# Side-chain changes in a minibinder against sulfide dehydrogenase

The target is sulfide dehydrogenase from Gammaproteobacteria.

Target sequence: MRMIFTLAACAGLMSGPILADELFNQGKDVFQQLAQPSCSICHTLNDAGSSGEIGPKLDDLKPTAEQVANAVTGGVGIMPAFEETLSAEQIKAVAHYVSTASRQ

Starting binder sequence: QRRRRDYQLGLIVLARLQVEGSPEAEEIFRELAEAVKDAVNNPDLYEDFLRTFERLEREHPEIFAKVLP

None of these binders has been made or tested, so every structure and outcome here is computed rather than measured.

## L14F

The binder's Leu14, in helix 1, rests against the target's Ile41, and this mutant replaces it with phenylalanine. With L14F present, the binder's hold on the target is predicted to loosen. The mutant has no reliable modelled position on the target, so its contacts are unknown. A rigid ring may fit beside Ile41 less easily than leucine does. Leu14 stays.

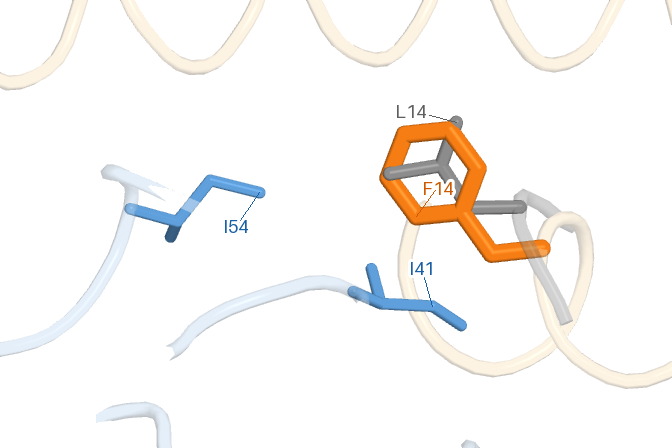
L14F beside the target's Ile41 and Ile54, with the old side chain gray, the new one orange and target residues blue. Here and below, any dashes link polar atoms that lie close in one sampled model; the discussion ignores those that don't recur across predictions.

## K37H

Lys37, in binder helix 2, touches the target's Ile54 and forms a salt bridge with its Glu53. Compared with the best design so far, K37H is predicted to reduce affinity. No dependable complex emerges. Histidine is shorter than lysine and mostly uncharged, so it probably cannot maintain the salt bridge. The change is dropped.

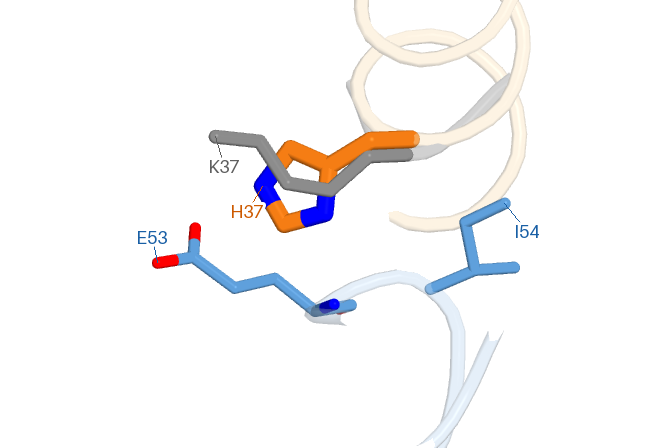
K37H with the target's Glu53 and Ile54.

## A15L

Ala15, in binder helix 1, sets its methyl group against the target's Pro37. Swapped into the best design so far, A15L impairs predicted binding. The mutant cannot be placed with confidence, which suggests there is too little room here for leucine. The change is set aside.

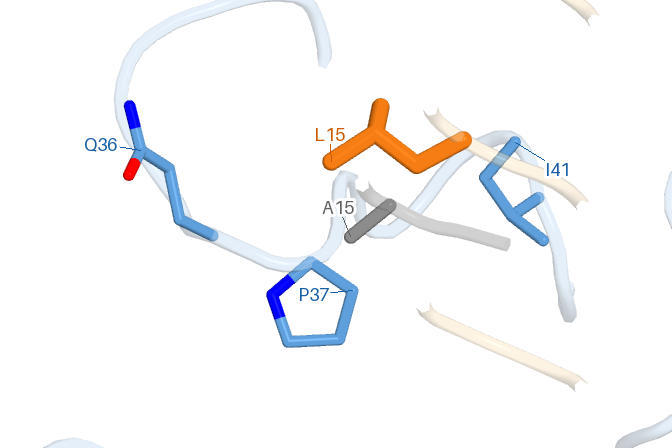
A15L near the target's Gln36, Pro37 and Ile41.

## K37R

Arginine now replaces the binder's Lys37, the partner of the target's Glu53 and Ile54. In the prediction, K37R appears to leave the binder about as good at binding the target as before. Arginine touches the same residues and keeps the salt bridge, so either long, positive side chain seems to serve. The design keeps lysine.

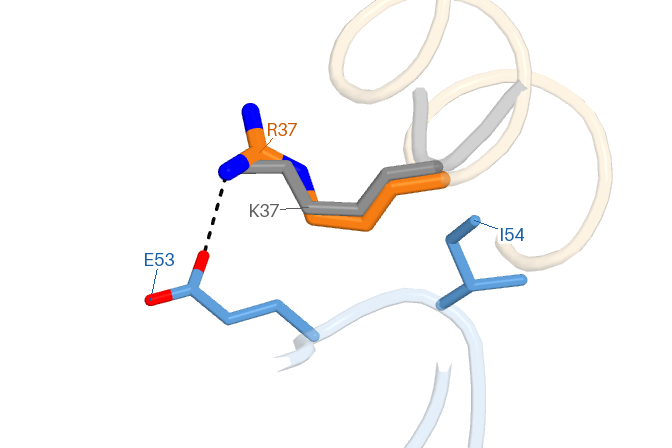
K37R with the target's Glu53 and Ile54.

## A15G

This change removes the methyl group through which the binder's Ala15 meets the target's Pro37. Swapping in A15G is expected to make a far stronger binder. Gly15 only grazes the target's Gln36, Pro37 and Ile41. Glycine usually costs a helix some stability, but here it may let the helix settle closer to the target, which would also fit the loss with leucine. This mutant becomes the best design so far.

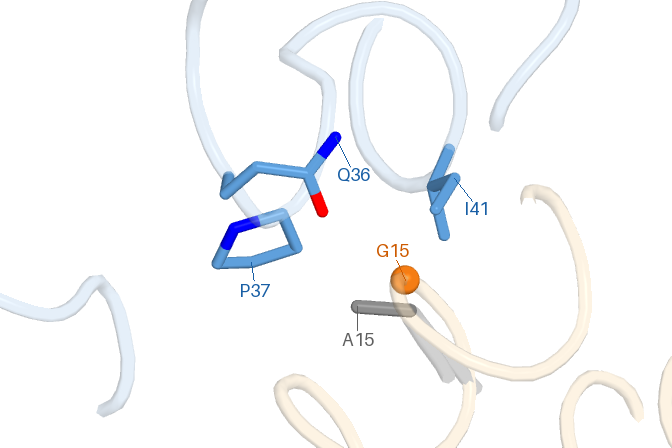
A15G near the target's Gln36, Pro37 and Ile41.

## K37W

In the Gly15 design, the binder's Lys37 still pairs with the target's Glu53, though it no longer leans on Ile54. With tryptophan in its place, the binder's modelled hold loosens sharply. The bound arrangement is uncertain. As with histidine, losing the positive charge is a likely cause, and the bulky ring may add to the cost. Lys37 remains.

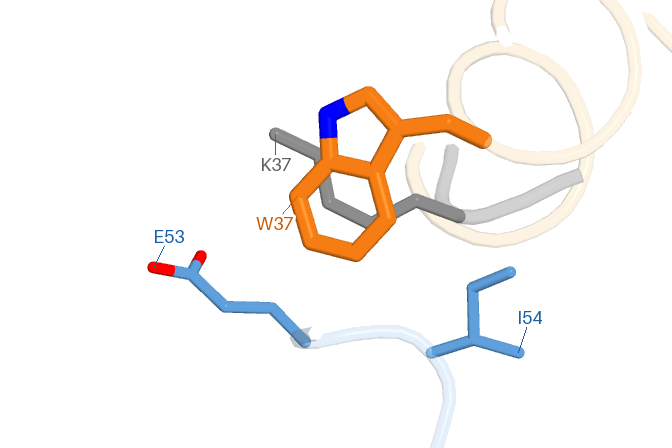
K37W with the target's Glu53 and Ile54.

## L11Y

Leu11, in binder helix 1, now nestles among the target's Cys42, Ile54 and Ile78. Relative to the best design so far, L11Y is predicted to reduce affinity greatly. The mutant finds no convincing fit. Tyrosine may be too large for this nonpolar patch, and its hydroxyl would be costly to bury without a partner. The change is discarded.

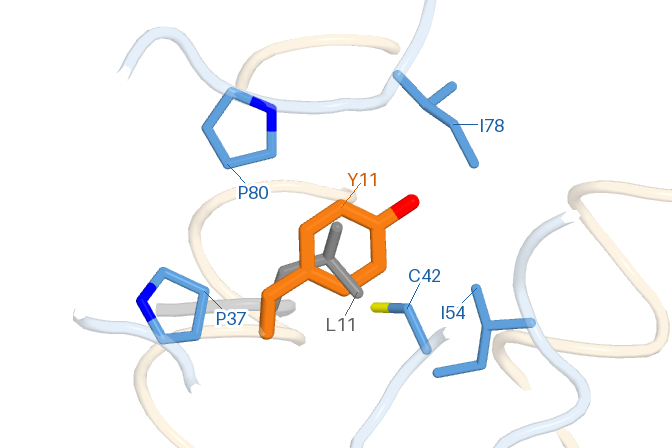
L11Y among the target's Pro37, Cys42, Ile54, Ile78 and Pro80.

## F29D

Phe29, in binder helix 2, lies against the target's Ile41. Introduced into the best design so far, F29D severely impairs computed binding. No trustworthy contacts can be assigned. Aspartate would put a charge beside a hydrophobic side chain, and it may also destabilize the binder's own helix. It is not carried forward.

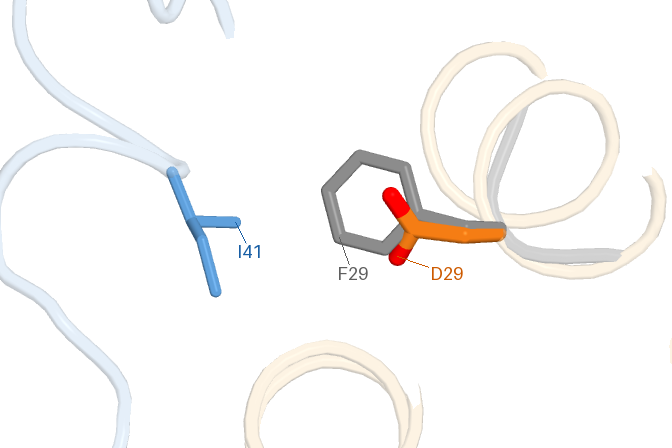
F29D, laid onto the earlier design's pose, near the target's Ile41.

## Q8M

Gln8, in binder helix 1, hydrogen-bonds to the backbone of the target's Gly77 and touches its Ile78. As modelled, Q8M leaves the binder much worse at binding the target. Methionine contacts the target's Ile78 and Pro80, but the hydrogen bond is gone. Nonpolar contact apparently cannot replace a directional bond that helps position the helix. Gln8 stays.

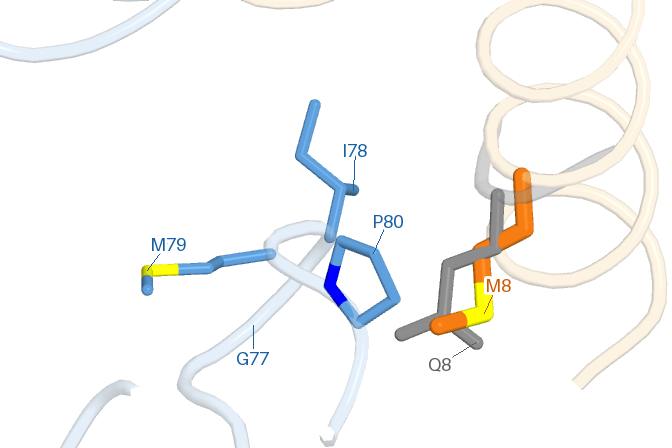
Q8M beside the target's Gly77, Ile78, Met79 and Pro80.

## Q8V and Q18W

Valine replaces the binder's Gln8, which meets the target's Gly77 and Ile78. Farther along helix 1, tryptophan replaces Gln18, which touches the target's Ile41. Swapping in both is expected to give a far weaker binder. Where this mutant would sit is unclear. Valine's side chain cannot hydrogen-bond and tryptophan may crowd Ile41, but their effects cannot be separated. Both glutamines are kept.

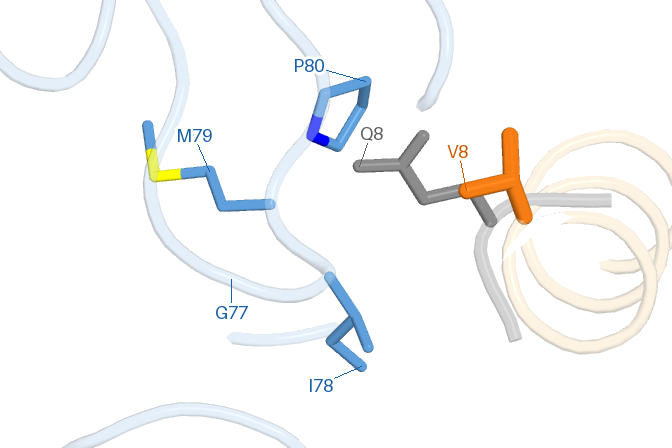
Q8V beside the target's Gly77, Ile78, Met79 and Pro80.

## R4Y

Arg4, early in binder helix 1, lies against the target's Gly77. Once R4Y is present, the binder's hold is predicted to loosen a great deal. Tyrosine still touches Gly77 and also reaches the target's Ile78, so the contacts do not explain the loss. Arg4 is retained.

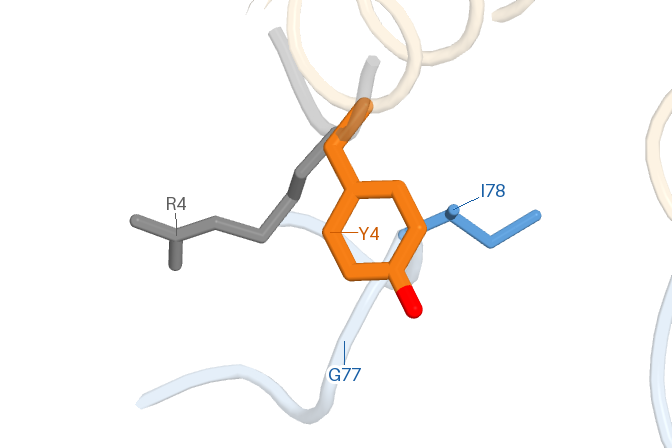
R4Y near the target's Gly77 and Ile78.

## F29N and K37M

Both changes fall in binder helix 2, where Phe29 meets the target's Ile41 and Lys37 pairs with its Glu53. Compared with the best design so far, F29N with K37M is predicted to lower affinity steeply. The modelled complex is too uncertain to read. Asparagine gives up hydrophobic surface and methionine gives up the charge, and either or both could be responsible. Neither is kept.

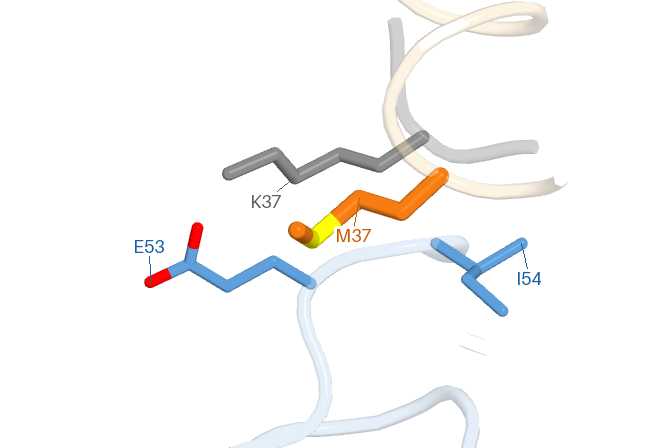
K37M with the target's Glu53 and Ile54.

## Q8T

Threonine takes the place of the binder's Gln8, which bonds to the backbone of the target's Gly77 and rests on its Ile78. Placed in the best design so far, Q8T impairs predicted binding. Threonine hydrogen-bonds to the backbone of Ile78 instead. The loss is smaller than with methionine, suggesting that a backbone bond helps and that glutamine's reach provides the better one. Gln8 remains.

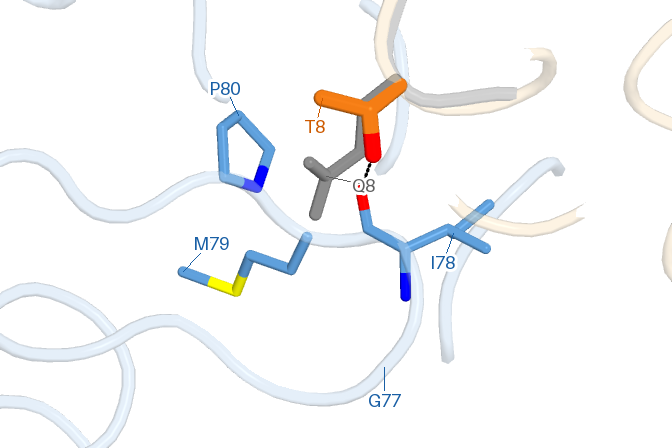
Q8T beside the target's Gly77, Ile78, Met79 and Pro80.

## L11F and V36M

The binder's Leu11 touches the target's Cys42, Ile54 and Ile78, while Val36, in binder helix 2, also meets Ile54. In the prediction, L11F with V36M appears to leave the binder far worse at binding. No well-defined binding position results. Both side chains grow, so crowding around Ile54 is plausible, though neither change can be singled out. Both are dropped.

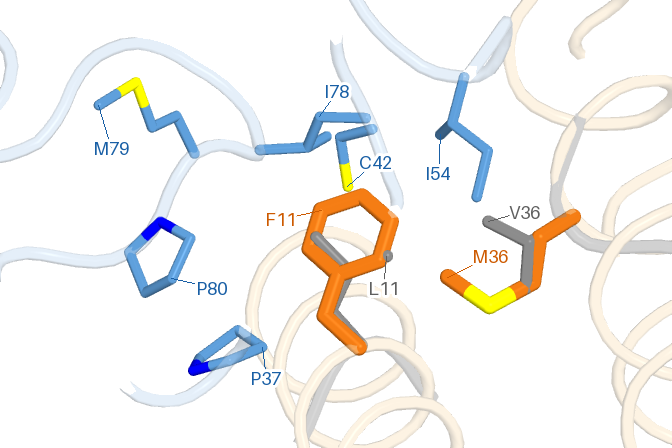
L11F and V36M with the target's Pro37, Cys42, Ile54, Ile78, Met79 and Pro80.

## L11I

The binder's Leu11, set against the target's Cys42, Ile54 and Ile78, becomes isoleucine, which has the same size but branches nearer the backbone. Swapping in L11I is expected to yield a stronger binder. On the target, Ile11 keeps Cys42 and Ile78, leaves Ile54 and picks up Pro37 and Pro80. Its shape seems to suit the proline rings without the bulk of an aromatic side chain. L11I joins A15G in the best design so far.

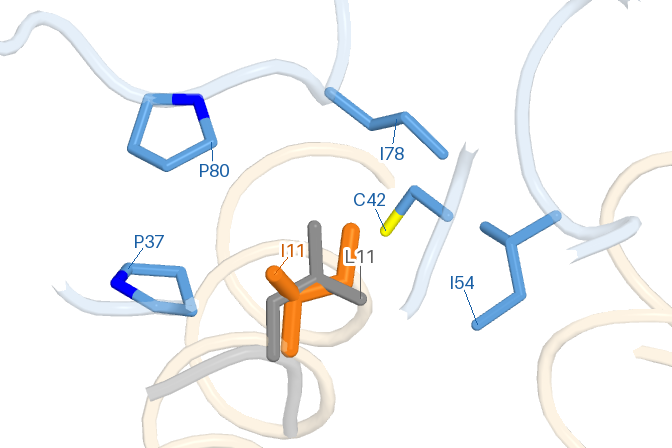
L11I among the target's Pro37, Cys42, Ile54, Ile78 and Pro80.

## F29Y and A33L

In binder helix 2, Phe29 rests on the target's Ile41, and Ala33 just brushes its Ile54. Provided F29Y and A33L are both present, the binder's hold is predicted to tighten. Leu33 sits against Ile54, while Tyr29 makes only glancing contact with Ile41. Leucine may cover nonpolar surface that alanine hardly reaches, but neither change is tried alone, so the gain belongs to the pair. Both are carried forward.

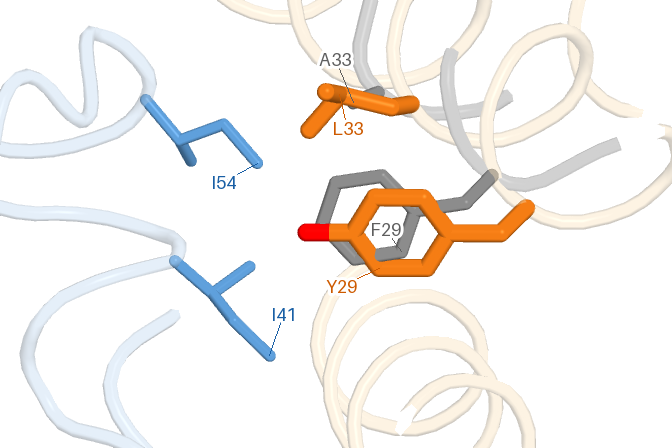
F29Y and A33L near the target's Ile41 and Ile54.

## I12M

Ile12, in binder helix 1, has no consistent contact with the target. Compared with the best design so far, I12M is predicted to reduce affinity. Methionine reaches the target's Pro37 and Pro80, so the contacts offer no explanation: touching more of the target need not improve a design. Ile12 stays.

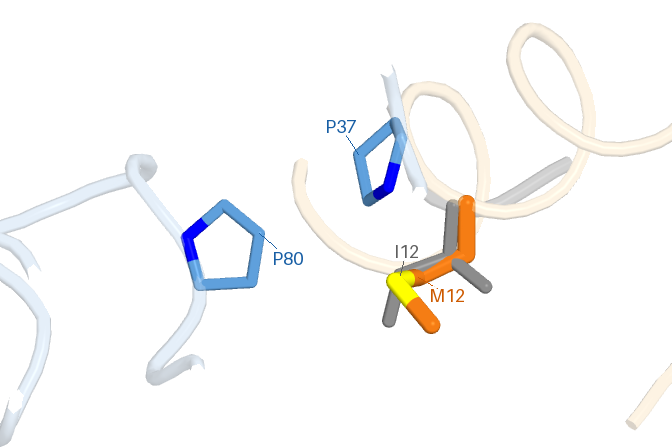
I12M near the target's Pro37 and Pro80.

## R4H and I11L

The binder's Arg4 now lies along the target's Gly77 and Ile78, and its Ile11 meets the target's Pro37, Cys42, Ile78 and Pro80. Swapped into the best design so far, R4H and I11L greatly impair modelled binding. His4 keeps arginine's partners, while Leu11 gives up the prolines and returns to the target's Ile54. Undoing the favorable L11I change probably contributes, and histidine's share is unknown. Neither change is kept.

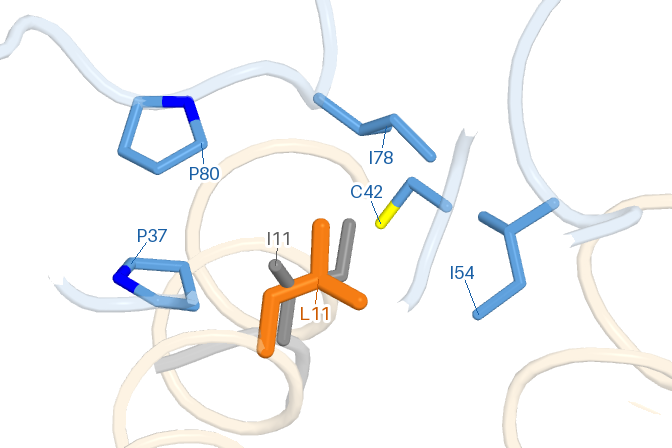
I11L among the target's Pro37, Cys42, Ile54, Ile78 and Pro80.

## The resulting design

The best design overall carries L11I, A15G, F29Y and A33L. It is predicted to bind far better than the starting design, and its interface is modelled with confidence.

Final binder sequence: QRRRRDYQLGIIVLGRLQVEGSPEAEEIYRELLEAVKDAVNNPDLYEDFLRTFERLEREHPEIFAKVLP

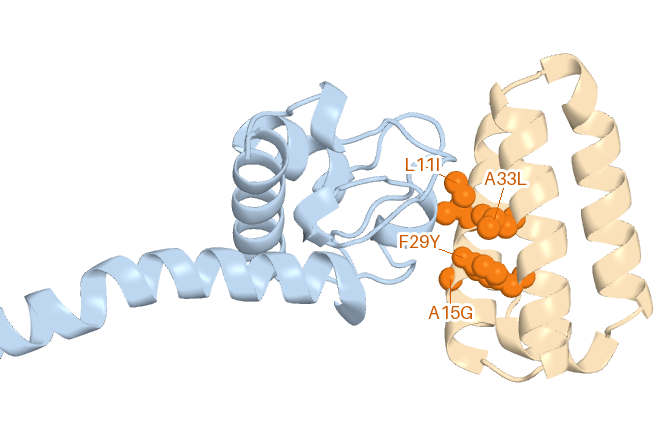
The whole complex, with the target pale blue, the binder pale orange and side chains that differ from the start as orange spheres.

## What this target wants from a binder

The predictions favor a closely fitted nonpolar face against a site made mostly of target loops. At binder position 11 they prefer isoleucine, which reaches the target's Pro37, Cys42, Ile78 and Pro80, and at position 15 they prefer glycine. The binder's Tyr7 and Val40 also cover the target's Ile78, although neither is varied here. Its Leu14 and Gln18 meet the target's Ile41, and its Leu33 and Val36 meet the target's Ile54. Leu33 is favored as a pair with Tyr29.

Polar partners appear to matter too. The predictions favor glutamine at binder position 8, bonded to the backbone of the target's Gly77, and lysine or arginine at position 37, paired with the target's Glu53. Arginine fares best of the residues tried at binder position 4, for reasons the contacts do not reveal.

On the binder, the predictions argue against aromatic rings at positions 11 and 14, bulk at 15, methionine at 12, aspartate at 29, and losing either the hydrogen bond at 8 or the positive charge at 37.